# Minibinder substitutions against the ribonuclease VapC

Target, VapC: MIFFDTSVLIAASSPHHASHEACLDRLAAADVRGGACAAHSLAEMYSVFTRIPPPFRIPPAAALQIAQHTSKRFTVVTLTAAEQLAVIRDLAGRELGGGMTCDALIAACARKARATRLYTLNRKHFCKVAPDLTPRIFEP

Starting binder, 64 residues: MSSETKKRVLPILAELIKRGIRIYQRAKEEGDDEIADEVEEILNELYTAYFDVLFEILDDLDNN

Two binder helices lay across the site. Toward one end were the target's loops carrying Pro15, His16 and the stretch from Pro54 to Pro59. Toward the other were target helices presenting Leu24, Ala28, Gln65, Ile66, His69 and Arg73.

All structures and outcomes here were computed, and none was tested experimentally. Each round modified the reference, meaning the best design up to that point. Substitutions always refer to the binder.

## Round 1: p.Tyr24Leu

Tyr24, on the first helix, rested against target Pro54 and Pro55. Leucine was predicted to destabilize the complex severely, and no reliable binding mode emerged. Aromatic rings stack well on proline, so losing that flat face was the likely cost.

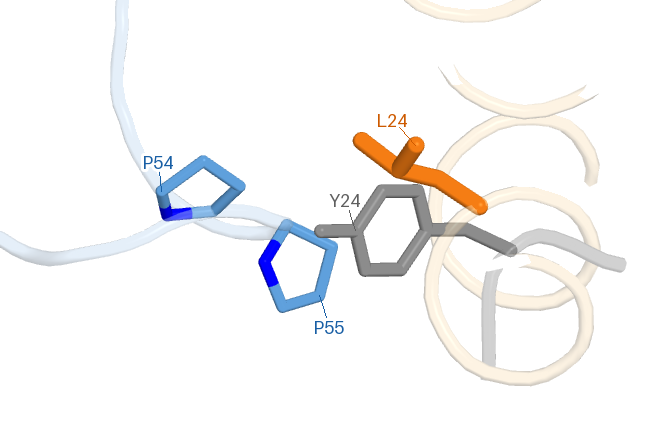
p.Tyr24Leu beside target Pro54 and Pro55, with the old side chain gray, the new one orange and target residues blue. In every panel, a dashed line is a polar contact in that particular model; the text counts only contacts that most of the models share.

## Round 2: p.Glu40Leu

Glu40, on the second helix, touched target Pro54. The prediction came out about level, so the reference stayed. Leucine also reached target Pro55, and binder Ile17 settled on target Pro15, but binder Leu43 lost its Pro55 contact. These changes may have cancelled out.

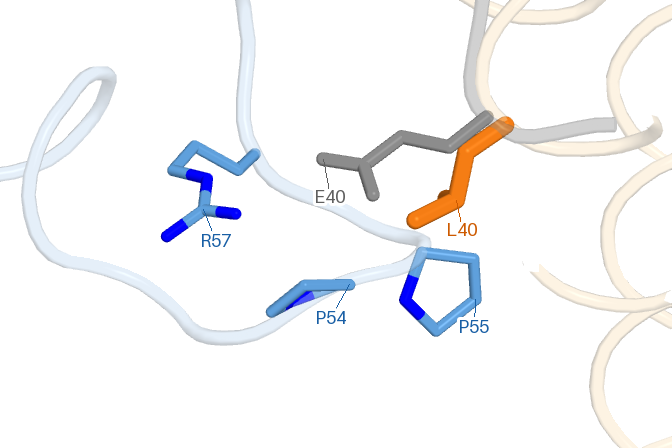
p.Glu40Leu with target Pro54, Pro55 and Arg57.

## Round 3: p.Ile21Trp + p.Asn44Ile

Ile21 sat against target His16, Pro55 and Phe56, while Asn44 met target Pro59. The pair was strongly disfavored by the calculation, and its placement was uncertain. Tryptophan may have been too bulky there, although either substitution could have been responsible.

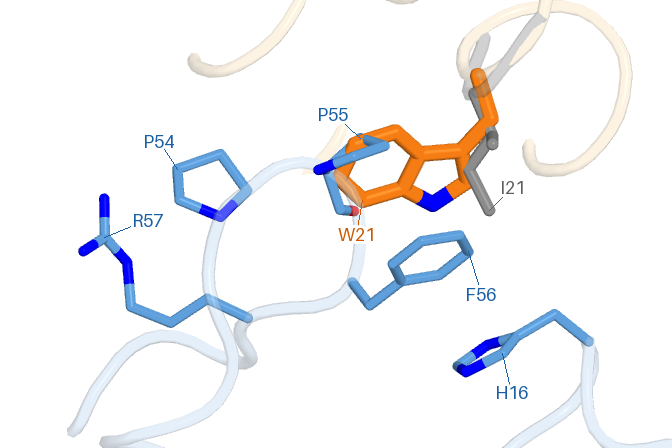
p.Ile21Trp, laid onto the earlier design's pose, with target His16 and Pro54 through Arg57.

## Round 4: p.Ile21Val + p.Asn44Glu

The same positions, facing the same target loops, took a smaller hydrophobe and an acid. This variant came out far behind in the prediction, without a trustworthy pose. Together with round 3, it suggested a close size requirement at position 21, a need for asparagine at 44, or both.

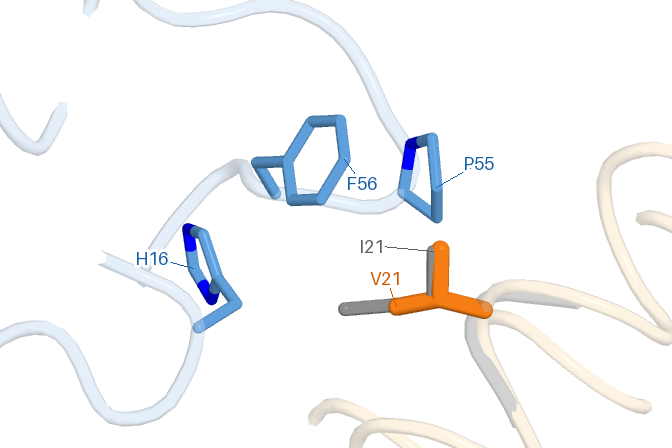
p.Ile21Val with target His16, Pro55 and Phe56.

## Round 5: p.Glu38Arg + p.Phe55Val

Glu38 had no lasting target contact, whereas Phe55 covered target Gln65, Ile66 and His69. Predicted binding was essentially unchanged, and neither substitution was kept. Arg38 stayed clear of the target, Val55 retained only His69, and binder Ile17 gained target Pro15. A large ring at 55 appeared dispensable in this combination.

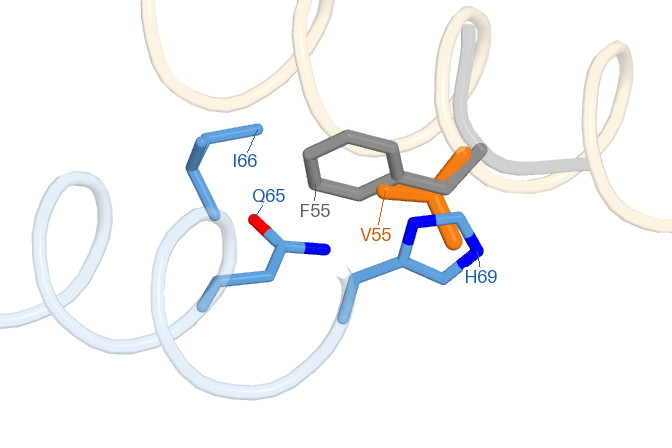
p.Phe55Val with target Gln65, Ile66 and His69.

## Round 6: p.Ile17Gly + p.Asp52Tyr

Ile17 grazed target Pro15, and Asp52 hydrogen-bonded to target Gln65. The variant was expected to be a much weaker binder and could not be placed with confidence. Glycine may have loosened the first helix, or tyrosine may have disrupted the polar pairing.

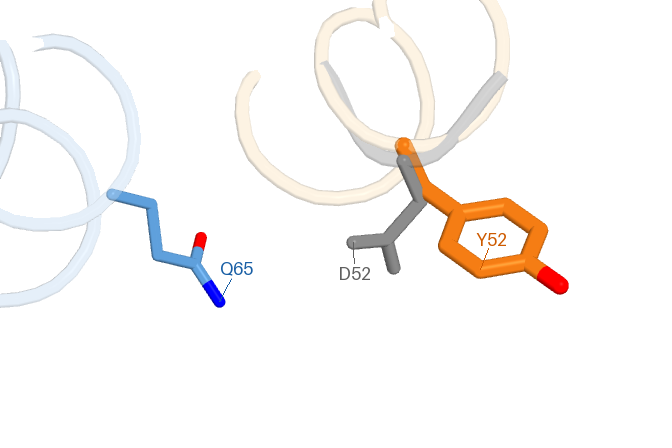
p.Asp52Tyr with target Gln65.

## Round 7: p.Phe55Val + p.Leu58Ile

Phe55 lay on target Gln65, Ile66 and His69, and Leu58 nestled among target Ala28, His69 and Arg73. The calculation heavily disfavored this pair and gave no dependable pose. Since Val55 had been tolerated in round 5, suspicion fell on Ile58, whose branching near the backbone may have fitted poorly. A combined effect remained possible.

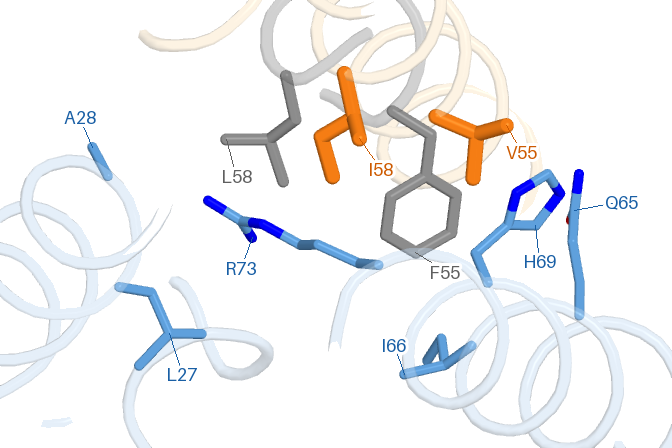
p.Leu58Ile + p.Phe55Val with target Leu27, Ala28, Gln65, Ile66, His69 and Arg73.

## Round 8: p.Asp52Ser + p.Leu58Val

These substitutions replaced the hydrogen-bond partner of target Gln65 and the leucine facing target Ala28, His69 and Arg73. They were predicted to destabilize the complex, with the binding mode left in doubt. Valine branches as isoleucine does, which fitted the earlier suspicion, but serine could also have been too short to reach Gln65.

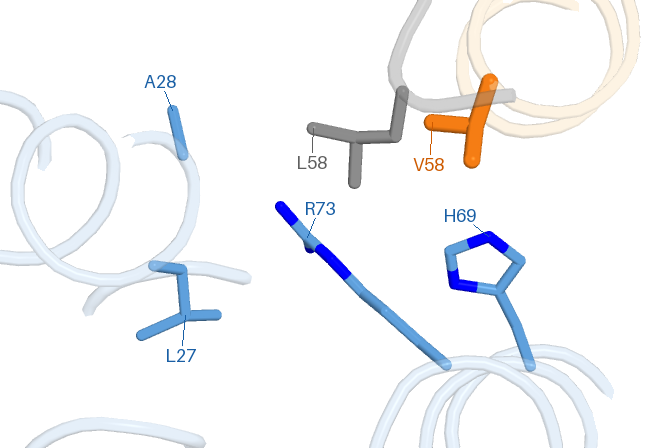
p.Leu58Val with target Leu27, Ala28, His69 and Arg73.

## Round 9: p.Tyr50Phe + p.Phe55His

Tyr50 touched target Pro15 and hydrogen-bonded to target His20, while Phe55 covered target Gln65, Ile66 and His69. The pair came out ahead in the prediction and became the reference.

Phe50 kept Pro15 but gave up the hydrogen bond. His55 kept the same neighbors, and binder Ile17 gained target Pro15, as it had in rounds with no benefit. A polar ring may have suited Gln65 and His69, but the contacts did not establish which substitution helped.

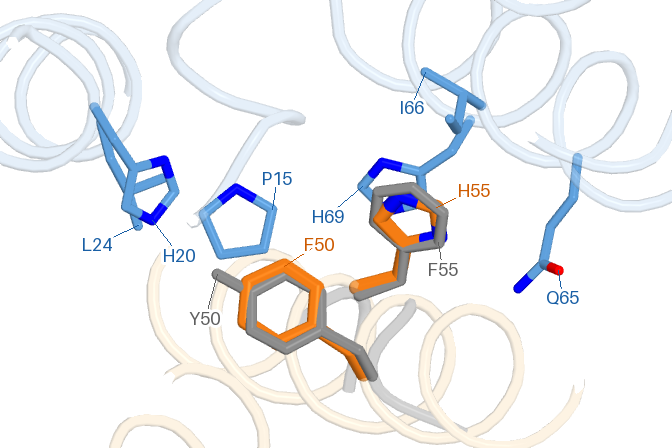
p.Phe55His + p.Tyr50Phe with target Pro15, His20, Leu24, Gln65, Ile66 and His69.

## Round 10: p.Tyr47Leu

In the new reference, Tyr47 only brushed target His16 and Pro55 through Ile58. Leucine was predicted to destabilize the complex greatly, leaving no credible pose. Such light contacts hardly explained this. However, the starting tyrosine had hydrogen-bonded to the backbone of target Pro55, so its reach and hydroxyl may both have mattered.

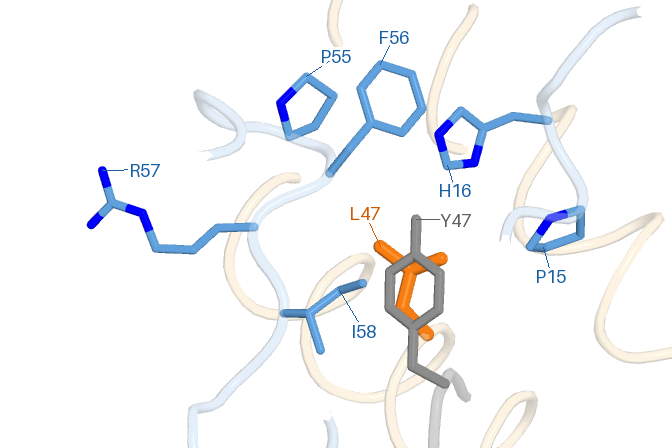
p.Tyr47Leu with target Pro15, His16 and Pro55 through Ile58.

## Round 11: p.Lys18Glu + p.Leu54Ala

Lys18 skimmed target Pro15 and His16, and Leu54 leaned on target Leu24. This design fell far behind in the prediction, and its position was unresolved. Alanine probably gave up useful hydrophobic contact, though the charge reversal could also have hurt.

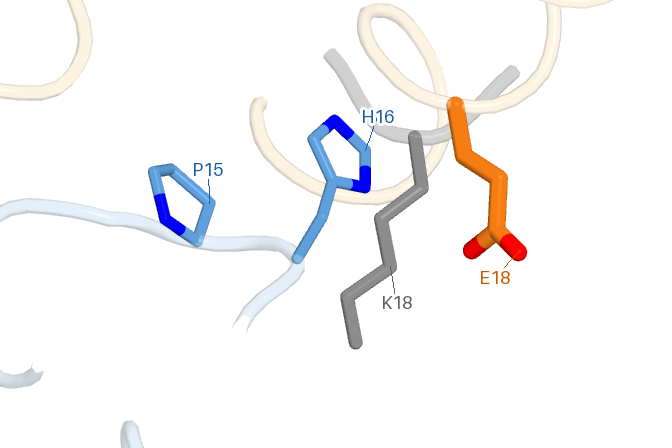
p.Lys18Glu with target Pro15 and His16.

## Round 12: p.Ile17Val

Ile17 now rested on target Pro15. The calculation found little difference with valine, and the reference stood. Val17 kept the contact, suggesting that a small hydrophobe sufficed.

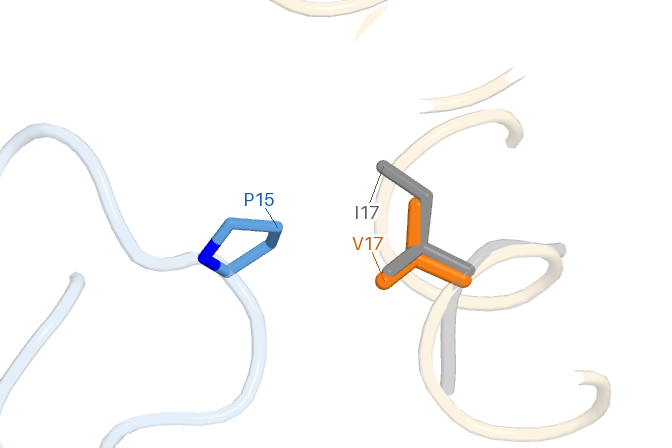
p.Ile17Val with target Pro15.

## Round 13: p.Leu10Arg + p.Thr48Gln

Neither Leu10 nor Thr48 had a persistent target contact. The variant was expected to be a stronger binder, and both substitutions were carried forward.

Arg10 formed a salt bridge with target Glu21, hydrogen-bonded to target His20 and lay against target Leu24. Gln48 hydrogen-bonded to target Gln65, while binder Leu43 lost target Pro55. Longer polar side chains apparently reached new partners, though their separate contributions were unknown.

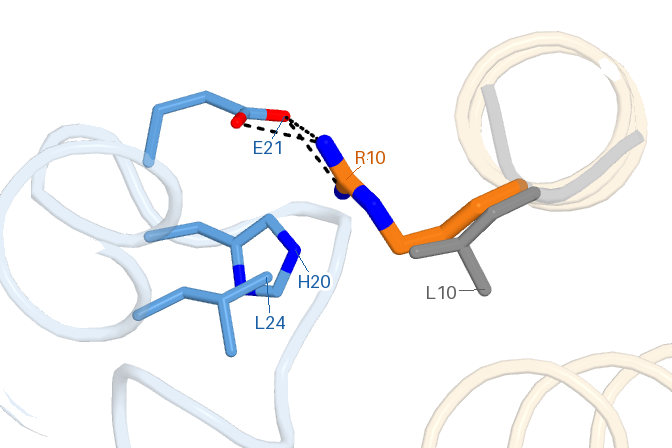
p.Leu10Arg with target His20, Glu21 and Leu24.

## Round 14: p.Ala14Pro

Ala14 made only glancing contact with target Pro15. Proline was disfavored by the calculation. It sat more fully against Pro15, but binder Arg10 lost its contact with target Leu24. Proline cannot donate a backbone hydrogen bond and may have distorted the first helix.

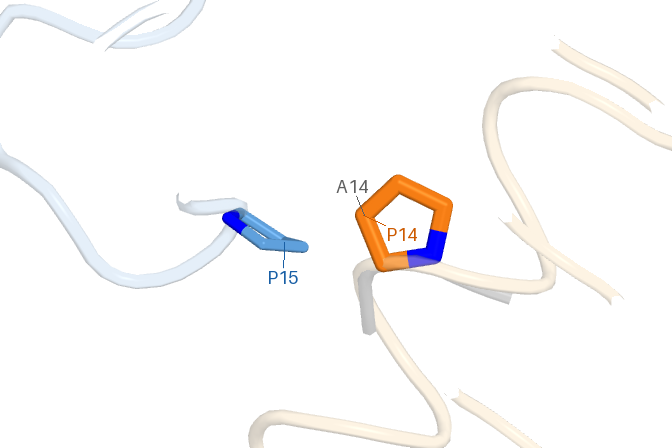
p.Ala14Pro with target Pro15.

## Round 15: p.Tyr24Val + p.Asn44Trp

Tyr24 lay over target Pro54 and Pro55, and Asn44 touched target Pro59. The prediction put this pair far behind.

Val24 retained only Pro55, while Trp44 stayed on Pro59. Binder Glu40 lost target Pro54, binder Phe51 lost target Ala62, and binder Tyr47 lost the hydrogen bond it had regained to the target Pro55 backbone. As in round 1, losing the ring probably hurt, though tryptophan's bulk may have contributed.

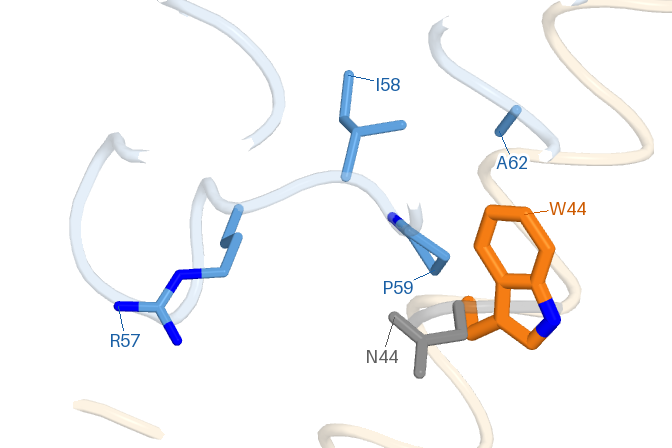
p.Asn44Trp with target Arg57, Ile58, Pro59 and Ala62.

## Round 16: p.Asp62Phe

Asp62 formed a salt bridge with target Arg73 but also sat near the like-charged target Asp31. Phenylalanine was expected to give a weaker binder. It touched both residues without pairing charges, so the salt bridge seemed to be worth more than relief from the repulsion.

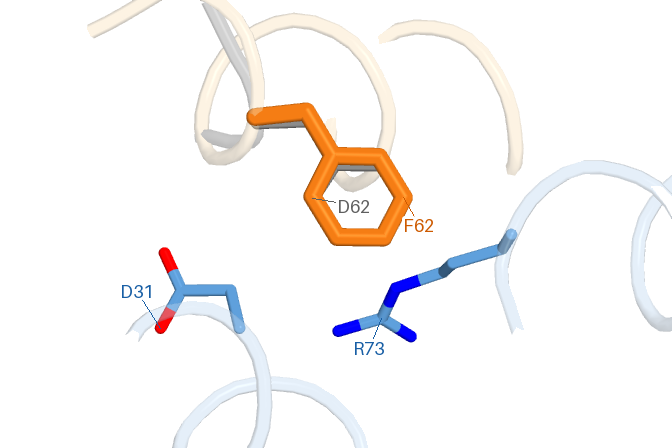
p.Asp62Phe with target Asp31 and Arg73.

## Round 17: p.Phe51Leu

Phe51 contacted target Ser13, Ile58, Ala62 and Ile66. Leucine was predicted to stabilize the complex and was kept.

Leu51 touched only Ala62 and Ile66, and binder His55 lost Ile66. Meanwhile, binder Tyr47 reached target Ile66 and switched its backbone hydrogen bond from target Pro55 to target Ser13. The smaller residue probably made room for the tyrosine to seat better.

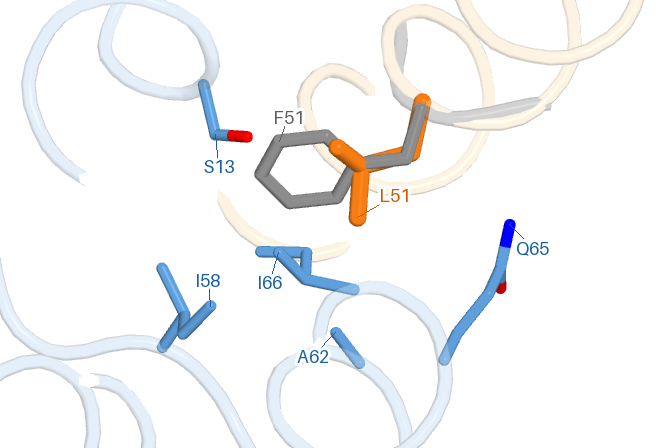
p.Phe51Leu with target Ser13, Ile58, Ala62, Gln65 and Ile66.

## The final design

The best design carried p.Leu10Arg + p.Thr48Gln + p.Tyr50Phe + p.Phe51Leu + p.Phe55His. It came out far ahead of the start in the prediction, with a confidently modelled interface.

Final sequence: MSSETKKRVRPILAELIKRGIRIYQRAKEEGDDEIADEVEEILNELYQAFLDVLHEILDDLDNN

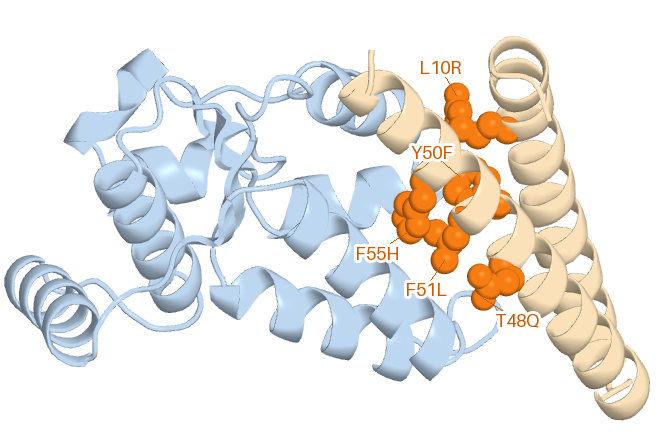
The whole final complex, with the target pale blue, the binder pale orange and side chains differing from the start as orange spheres.

## What VapC wants from a binder

The predictions favored aromatic rings against the target's proline-rich loops: binder Tyr24 on Pro54 and Pro55, and binder Tyr47 by Pro15 with a hydrogen bond to the target backbone. Beside Tyr47, leucine suited position 51 better than phenylalanine. Binder position 17 accepted either isoleucine or valine.

Around this core, the favored design paired polar groups: binder Arg10 with target His20 and Glu21, binder Gln48, Asp52 and His55 with target Gln65, and binder Asp62 with target Arg73. Its Phe50 kept a ring on target Pro15. Binder Lys18, Ile21, Asn44, Leu54 and Leu58 also looked worth keeping, though they were only ever changed in pairs.

The calculations argued against replacing binder Tyr24 or Tyr47 with smaller aliphatic residues, putting proline at 14, or trading the acid at 62 for a hydrophobe. Less certainly, they disfavored isoleucine or valine at 58.